Side-chain chemistry at a nanobody interface with a bacterial DUF3795 protein

How can a binder grip a surface where charged side chains, hydrophobic groups and exposed backbone lie side by side? That is the problem posed by this patch of helices and loops on a bacterial DUF3795 domain-containing protein. Covering nonpolar surface is generally favorable, but polar groups stripped of water need new partners.

Target sequence: MNEELIAPCGMNCALCAAYQFRLHDLNQQGFHRKYCPGCIPRGENCLHMGDVCEKLAQGTLRFCYECEAYPCKRLKALDKRYRTKYHMSMIANLNLIRDQGMEAFLAQEAQKWRCPTCRGNLCCHNGLCMHCQTDDLRRNPKYRWNED

Starting binder, a 125-residue nanobody: QVQLQESGGGLVQAGGSLRLSCTTSGFDPKYYIMSWFRQAPGEEREFVGAINWRKGSTYYADSVKGRFTISRDNAKNTFYLQMNSLKTEDTAVYYCAAKKVFAGNRSNESYYKYWGQGTQVTVSS

The two are predicted to dock like this:
């Protein structure tokens, strides 16, 4: 897990389904999903909504906490969706990076998202390890966190 | 391999014009801020201007606004610096550089992964 995978909005792209599909080349195993190298390597904003923030598009910020409007309405909406559905808070991630630094953040993320079986990371969108649990994804392509 | 190659530098009289080119290869410029920096002898390297390749939006240092224009040719993987109304203060080695859009502040050279070798521009009085 490296810092280039941490988006300006606080998304940890290492945990994204599209990134995990690319990392494990799962389309070679019969899946048909879009691959993503992460927001920084791709050079587009991490919200998949085109150029929704002009400051990011201008290349003036590394992280949204550098903006005078932080946390802005759009970031709060993204944070609420990810926090409630995907166990990831964009704002908590950003605050941890700002207050404790990137190295400390990456160490905590590696521990939090570690697959219990292998050295990989869990996917934030469904809670699966995309190395160990591809059979679960084959049985249900819309597999989501089981919050029972 | 990633390569950036500047061309078009030279000697020009004050008030004149010059056009620099930067040809890119080995990466997709669509995902980059492409920039010009310059360095006069004994000075720190300074930001001149930039283009967001995908959007076409341009940004300039205050010292060159209204005189310099950046454009791109997507078919040739090339972007340009058109320098008009040149002043002796514009004398420098000009570098093209590339950073990922979201890597950090476009004025900070430390965020630029790829650099050209530079081309000399000399403005005589």
């Amino acid at each position: 897990m490296n810092e280039e995978l941490i988006a300006p909005c606080g998304m940890n792209c290492a945990l994204c389904a599209a990134y995990q599909f690319r990392l494990h080349d799962l389309n070679q195993q019969g899946f048909h999903r879009k691959y993503c190298p992460g927001c920084i390597p791709r050079g587009e904003n991490c919200l998949h909504m085109g150029d929704v923030c002009e400051k990011l598009a201008q290349g003036t910020l590394r992280f949204c906490y550098e903006c005078e409007a932080y946390p802005c309405k759009r970031l709060k909406a993204l944070d609420k969706r990810y926090r409630t559905k995907y166990h990831m808070s964009m704002i908590a991630n950003l605050n941890l990076i700002r207050d404790q630094g990137m190295e400390a953040f990456l160490a905590q993320e590696a521990q939090k998202w570690r697959c219990p079986t292998c050295r990989g990371n869990l996917c934030c969108h469904n809670g699966l390890c995309m190395h160990c649990q591809t059979d679960d994804l084959r049985r249900n392509p819309k597999y989501r966190w089981n919050e029972d | 391999q990633v390569q950036l190659q500047e061309s078009g530098g030279g000697l020009v009289q004050a008030g004149g014009s010059l056009r620099l080119s930067c040809t890119t290869s080995g990466f997709d410029p669509k995902y980059y801020i492409m920039s010009w920096f310059r360095q006069a002898p004994g000075e720190e390297r300074e930001f001149v201007g930039a283009i967001n390749w995908r959007k076409g939006s341009t940004y300039y240092a205050d010292s060159v606004k209204g005189r310099f224009t950046i454009s791109r040719d997507n078919a040739k993987n090339t972007f340009y610096l058109q320098m008009n109304s040149l002043k002796t203060e514009d004398t420098a080695v000009y570098y093209c550089a590339a950073k990922k859009v979201f890597a950090g502040n476009r004025s900070n050279e430390s965020y630029y992964k790829y650099w050209g070798q530079g081309t000399q521009v000399t403005v005589s009085s």

All structures and binding outcomes here are computational predictions, and none has been measured. Numbering runs sequentially along each chain and follows no antibody scheme. Every replacement is made in the binder, whose three binding loops are CDR1, CDR2 and CDR3. Each variant is compared with the template, the best design up to that point.

1. With K100I, is binding to the target tightened or loosened? Result: Greatly loosened, by the look of the prediction. In CDR3, K100 lies against target I40 and P41 and hydrogen bonds to the P41 backbone. With isoleucine, no reliable bound structure emerges. Its side chain cannot form that bond, and its branch close to the backbone may fit poorly where lysine is slender. The starting design remains the template.

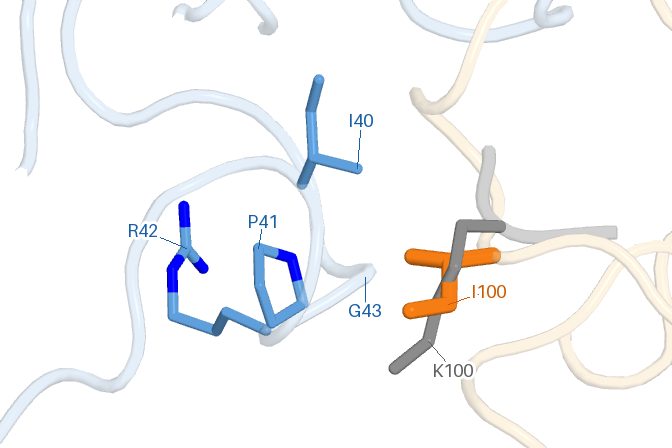
K100I is shown with the old side chain in gray, the new one in orange, and target I40, P41, R42 and G43 in blue. Dashes in these pictures mark polar contacts in a single prediction; the description keeps to bonds found in a majority of the models.

2. Does R106V damage binding to the target? Result: It doesn't; predicted binding improves greatly. This CDR3 position gives up a hydrogen bond to the backbone of target Q58, keeps its main-chain bond with target G59, and now rests against that glycine. Elsewhere, binder T58, Y59 and F102 gain contacts with target Q58, T60 and C39, respectively. Some contacts go, including the salt bridge from binder K55 to target E54. A compact valine may let the loop settle closer. R106V is carried forward.

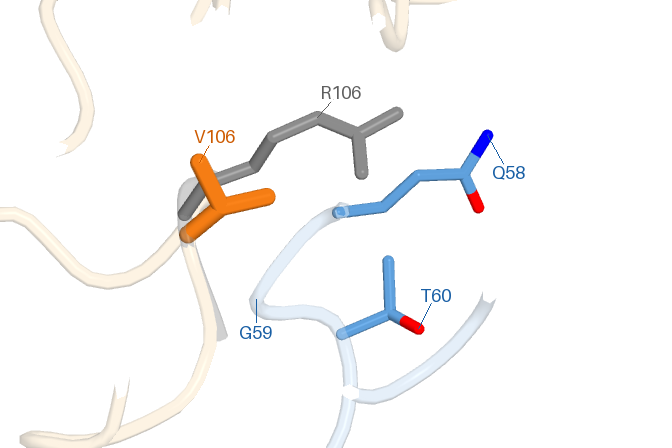
R106V is shown beside target Q58, G59 and T60.

3. In terms of binding, is the S57K variant an improvement or a regression over the template? Result: A large predicted regression. S57 in CDR2 hydrogen bonds to target E54 and touches target A57. Lysine might seem a natural partner for glutamate, yet the variant cannot be placed on the target with confidence. The position probably suits a short polar group better than a long charged one. Serine stays.

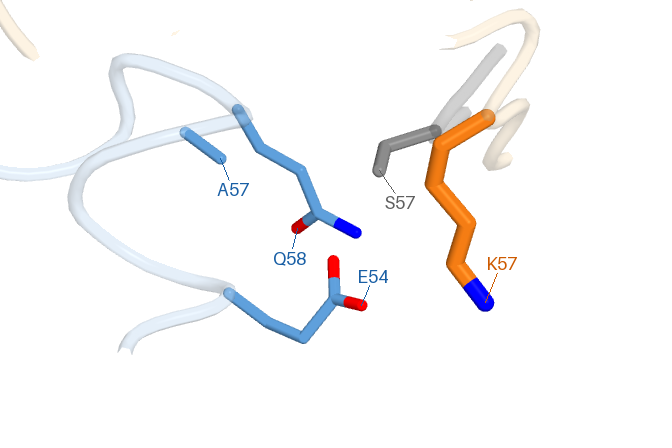
S57K is shown with target E54, A57 and Q58.

4. How does K55D rate as a modification to binding? Result: Very harmful, most likely, according to the model. K55 in CDR2 hydrogen bonds to the backbone of target D51 and leans on target A57. The aspartate variant has no dependable bound arrangement. A plausible reason is that it removes a side-chain donor while bringing negative charge near target D51 and E54. Lysine is kept.

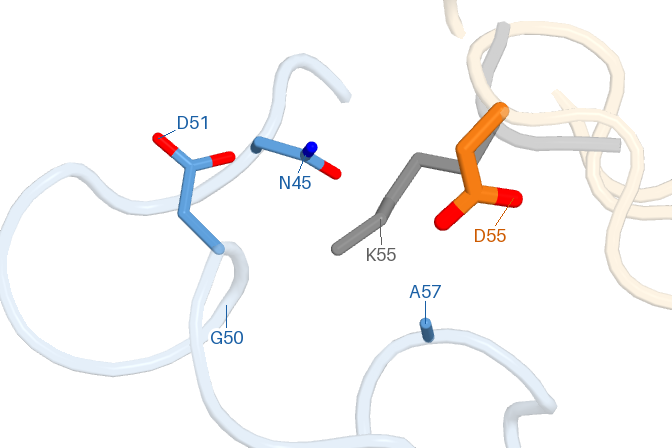
K55D is laid onto the template's pose, near target N45, G50, D51 and A57.

5. Does T58Y tighten or loosen binding? Result: It loosens it, as modelled. T58 in CDR2 uses its backbone to hydrogen bond with target Q58, and tyrosine preserves that bond. The larger ring gains no interaction with the target, and the contacts do not explain the decline. The template keeps threonine.

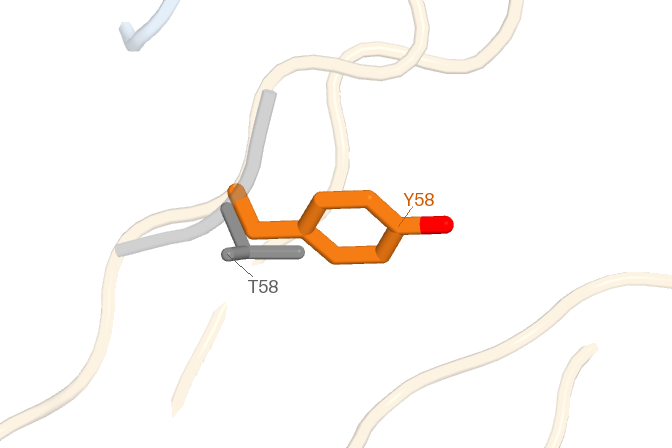
T58Y is shown with no target residue close enough to be drawn.

6. Does F102W damage binding to the target? Result: It does; predicted binding suffers badly. F102 in CDR3 nestles among target P8, C39, I40, C46 and L56, a largely nonpolar cluster suited to a phenyl ring. With tryptophan, the model finds no convincing complex. The broader indole, with its polar NH, probably fits this space poorly. Phenylalanine is retained.

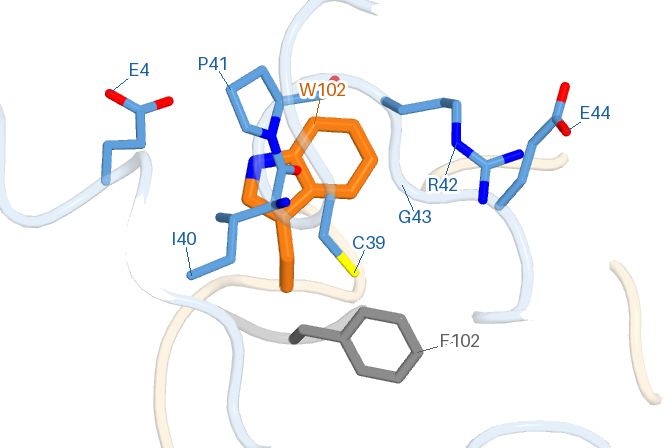
F102W is laid onto the template's pose, with target E4 and the stretch from C39 to E44.

7. Is Y31R an improvement or a regression in binding, relative to the template? Result: A predicted improvement. Y31 in CDR1 simply rests against target E44. Arginine keeps that contact, adds a salt bridge to the same glutamate and also reaches target G43. The complementary charge seems to outweigh a lost contact between binder F102 and target C39. Y31R joins the template.

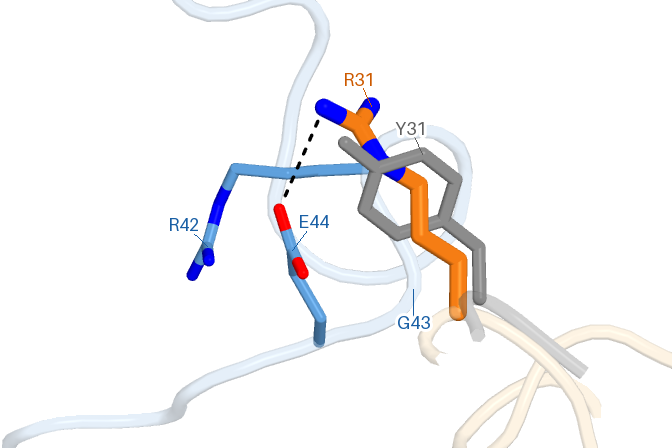
Y31R is shown next to target R42, G43 and E44.

8. How should R31W/V101S be rated for its effect on binding? Result: Most likely very harmful, by the computed comparison. In the template, R31 touches target G43 and forms a salt bridge with target E44, while V101 in CDR3 also covers that glycine. The double variant yields no trustworthy pose. It removes both a positive charge and a nonpolar side chain, and this comparison cannot divide the blame. Neither replacement is kept.

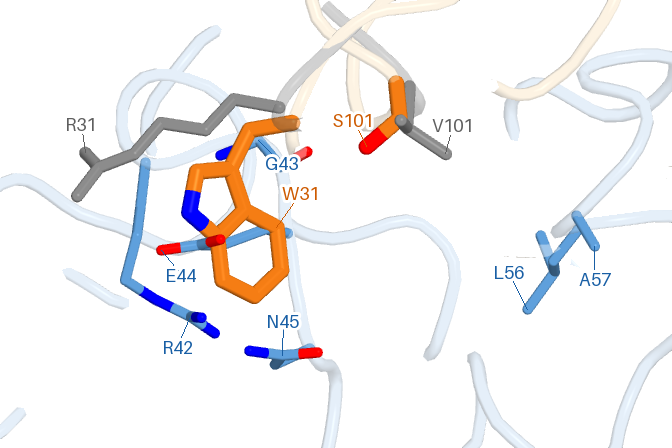
R31W/V101S is laid onto the template's pose, with target R42 to N45, L56 and A57.

9. With V101S alone, is binding tightened or loosened? Result: Loosened, the prediction suggests. Serine retains valine's contact with target G43 and adds a hydrogen bond to its backbone. That bond may not repay the cost of taking a hydroxyl out of water and losing valine's nonpolar surface. The decline is milder than with R31W/V101S, which suggests that R31W adds harm in that pair. Valine stays.

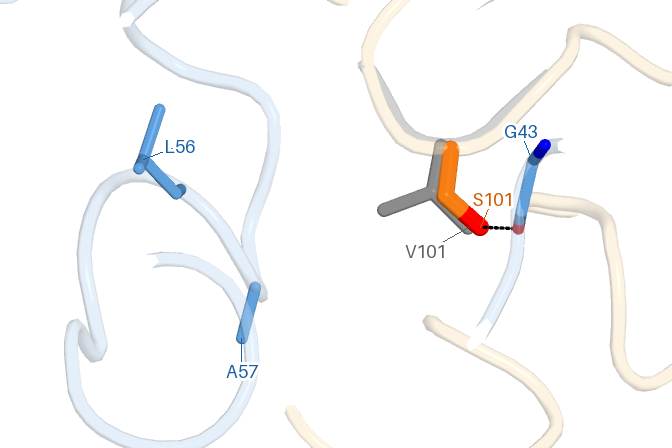
V101S is shown with target G43, L56 and A57.

10. Does K100L/S107L damage binding? Result: It doesn't; binding is expected to improve. K100 hydrogen bonds to the backbone of target P41 and lies against target P41 and G43, whereas leucine only grazes target I40 and P41. Position 107, also in CDR3, makes no consistent target contact as either serine or leucine. The contacts do not account for the gain, and neither replacement can be credited alone. Both are carried forward.

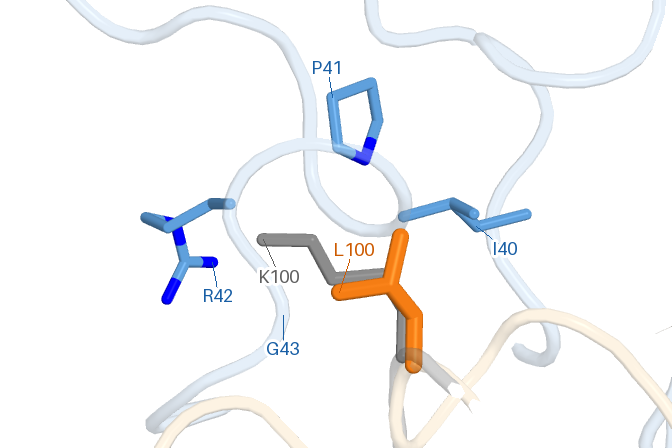
K100L is shown beside target I40, P41, R42 and G43.

11. For binding, is L100W an improvement or a regression over the template? Result: A large regression in the model. Tryptophan presses on target I40 and P41, which leucine merely brushes. Meanwhile, binder R31 loses its packing against target E44, binder R54 gains such a contact, and binder D28 no longer lies near that glutamate. The bulky ring may disturb how the neighboring loops sit, despite its fuller local contact. Leucine remains.

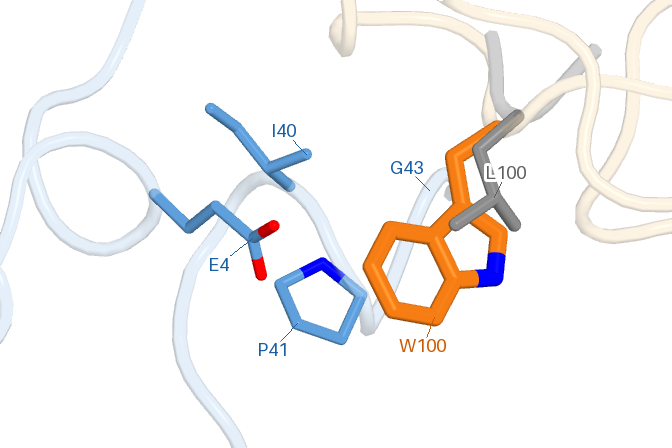
L100W is shown with target E4, I40, P41 and G43.

12. How does I33V rate as a change to binding? Result: Harmful, most likely, as computed. I33 in CDR1 lightly touches target A57, Q58 and G59. Valine, one carbon smaller, no longer reaches the glycine, although binder L100 gains firmer contact with target I40. Isoleucine may fill a small gap or support the surrounding loops, but such faint contacts leave the cause uncertain. Isoleucine is kept.

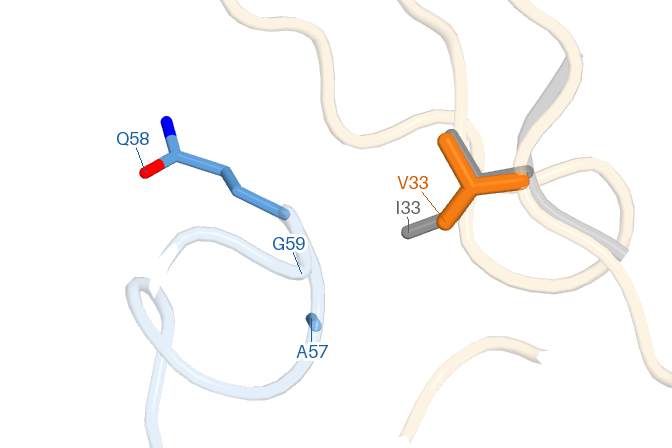
I33V is shown near target A57, Q58 and G59.

13. Is binding tighter or looser with L100E? Result: Much looser, by the look of the model. Glutamate loses leucine's light touch on target I40 and P41 and finds no stable partner. Binder K55 takes over from R54 in the salt bridge to target D51, and binder R54 displaces R31 in packing against target E44. A carboxylate is plausibly unwelcome beside these nonpolar residues and may shift the wider interface. The template is unchanged.

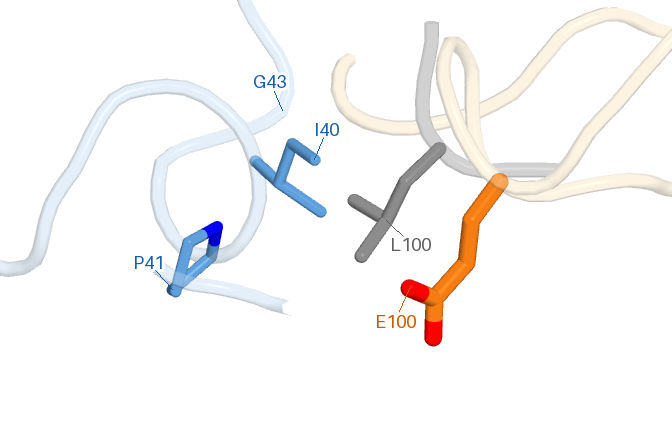
L100E is shown with target I40, P41 and G43.

14. Does Y59M damage binding to the target? Result: It does; modelled binding suffers severely. Y59 in CDR2 spans target Q58 and T60, while methionine reaches only the threonine. Binder N105 also loses its packing on target T60, though binder I33 gains contact with target Q58. A flat, rigid ring probably covers this stretch better than a flexible chain. Tyrosine stays.

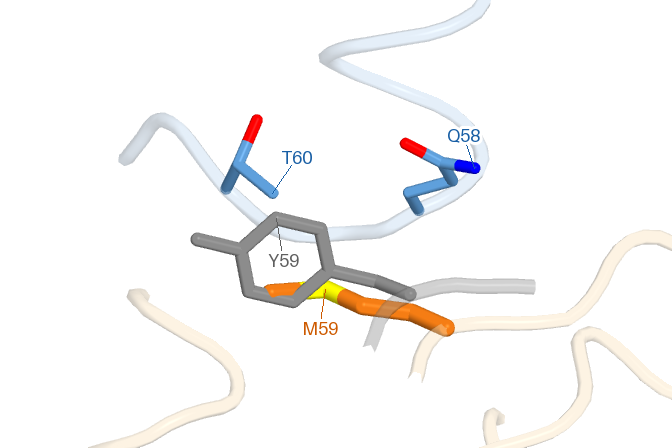
Y59M is shown beside target Q58 and T60.

15. In binding terms, is V101F an improvement or a regression? Result: A large predicted regression. V101 sits against target G43, where the lack of a side chain allows a close approach to the backbone. The phenylalanine variant has no well-defined bound position, perhaps because the ring needs too much room. Taken with V101S, this points to a preference for a small nonpolar residue. Valine is retained.

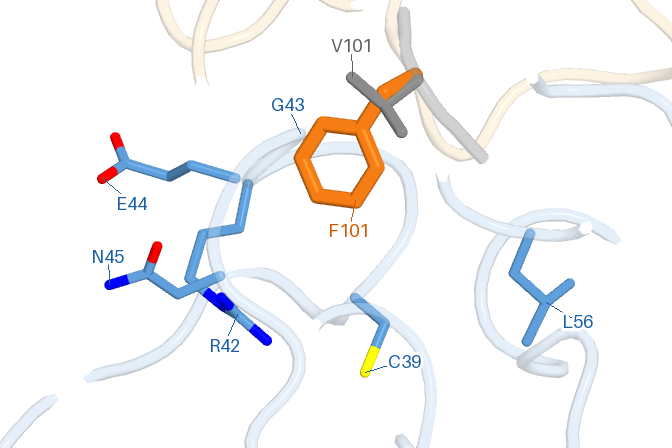
V101F is laid onto the template's pose, with target C39, R42 to N45 and L56.

16. How does R31Y/A103S rate as a modification to binding? Result: Very harmful, most likely, in the prediction. Tyrosine rests on target R42 but loses arginine's hydrogen bond to that residue's backbone, its contacts with target G43 and E44, and its salt bridge. In CDR3, A103 skims target I40 and R62, whereas S103 makes a backbone hydrogen bond to the latter. The lost salt bridge is a reasonable suspect given variant 7, but A103S may contribute. Neither is kept.

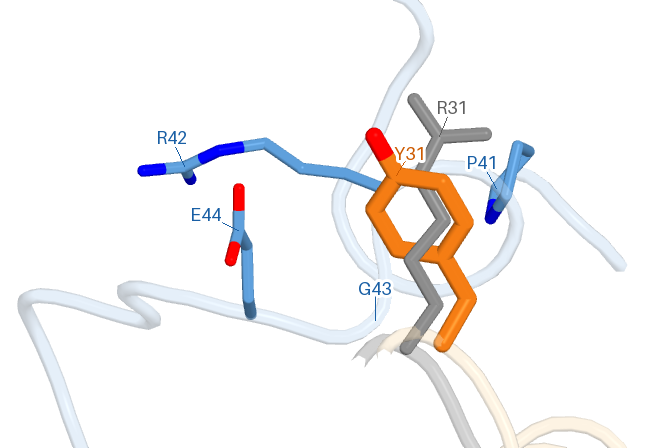
R31Y is shown with target P41, R42, G43 and E44.

The best design overall is variant 10, which carries Y31R/K100L/R106V/S107L. It is predicted to bind far better than the starting design, and its interface is modelled with confidence.

Final sequence: QVQLQESGGGLVQAGGSLRLSCTTSGFDPKRYIMSWFRQAPGEEREFVGAINWRKGSTYYADSVKGRFTISRDNAKNTFYLQMNSLKTEDTAVYYCAAKLVFAGNVLNESYYKYWGQGTQVTVSS

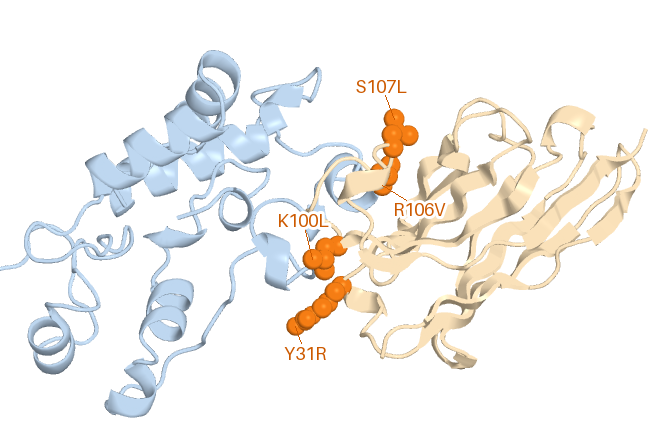
The whole final complex is shown with the target in pale blue, the binder in pale orange, and the side chains that differ from the start as orange spheres.

What does this target want from a binder? In CDR3, the predictions favor nonpolar side chains of closely matched size. Binder F102 sits among target P8, I40, C46, G50 and L56, while the compact V101 and V106 lie against target G43 and G59, respectively. Leucines at binder positions 100 and 107 are favored as a pair, with their separate contributions unresolved.

Around these residues, the predictions favor positive charges and hydrogen-bond donors facing the target's acids. Binder R31 pairs with target E44, binder R54 and K55 engage target D51, and the small binder S57 bonds to target E54. An aromatic ring at binder position 59 covers target Q58 and T60. Binder N52 and N105 bond to the target backbone, though they, like R54, are not varied here.

The predictions argue against acids at binder positions 55 and 100, lysine at 57, larger aromatic side chains at 58 and 100 to 102, and isoleucine at 100. They also disfavor shortening I33, trading Y59 for methionine or placing serine at 101. An added contact or hydrogen bond does not by itself ensure better predicted binding, so each side chain should be chosen for its size, shape and charge together.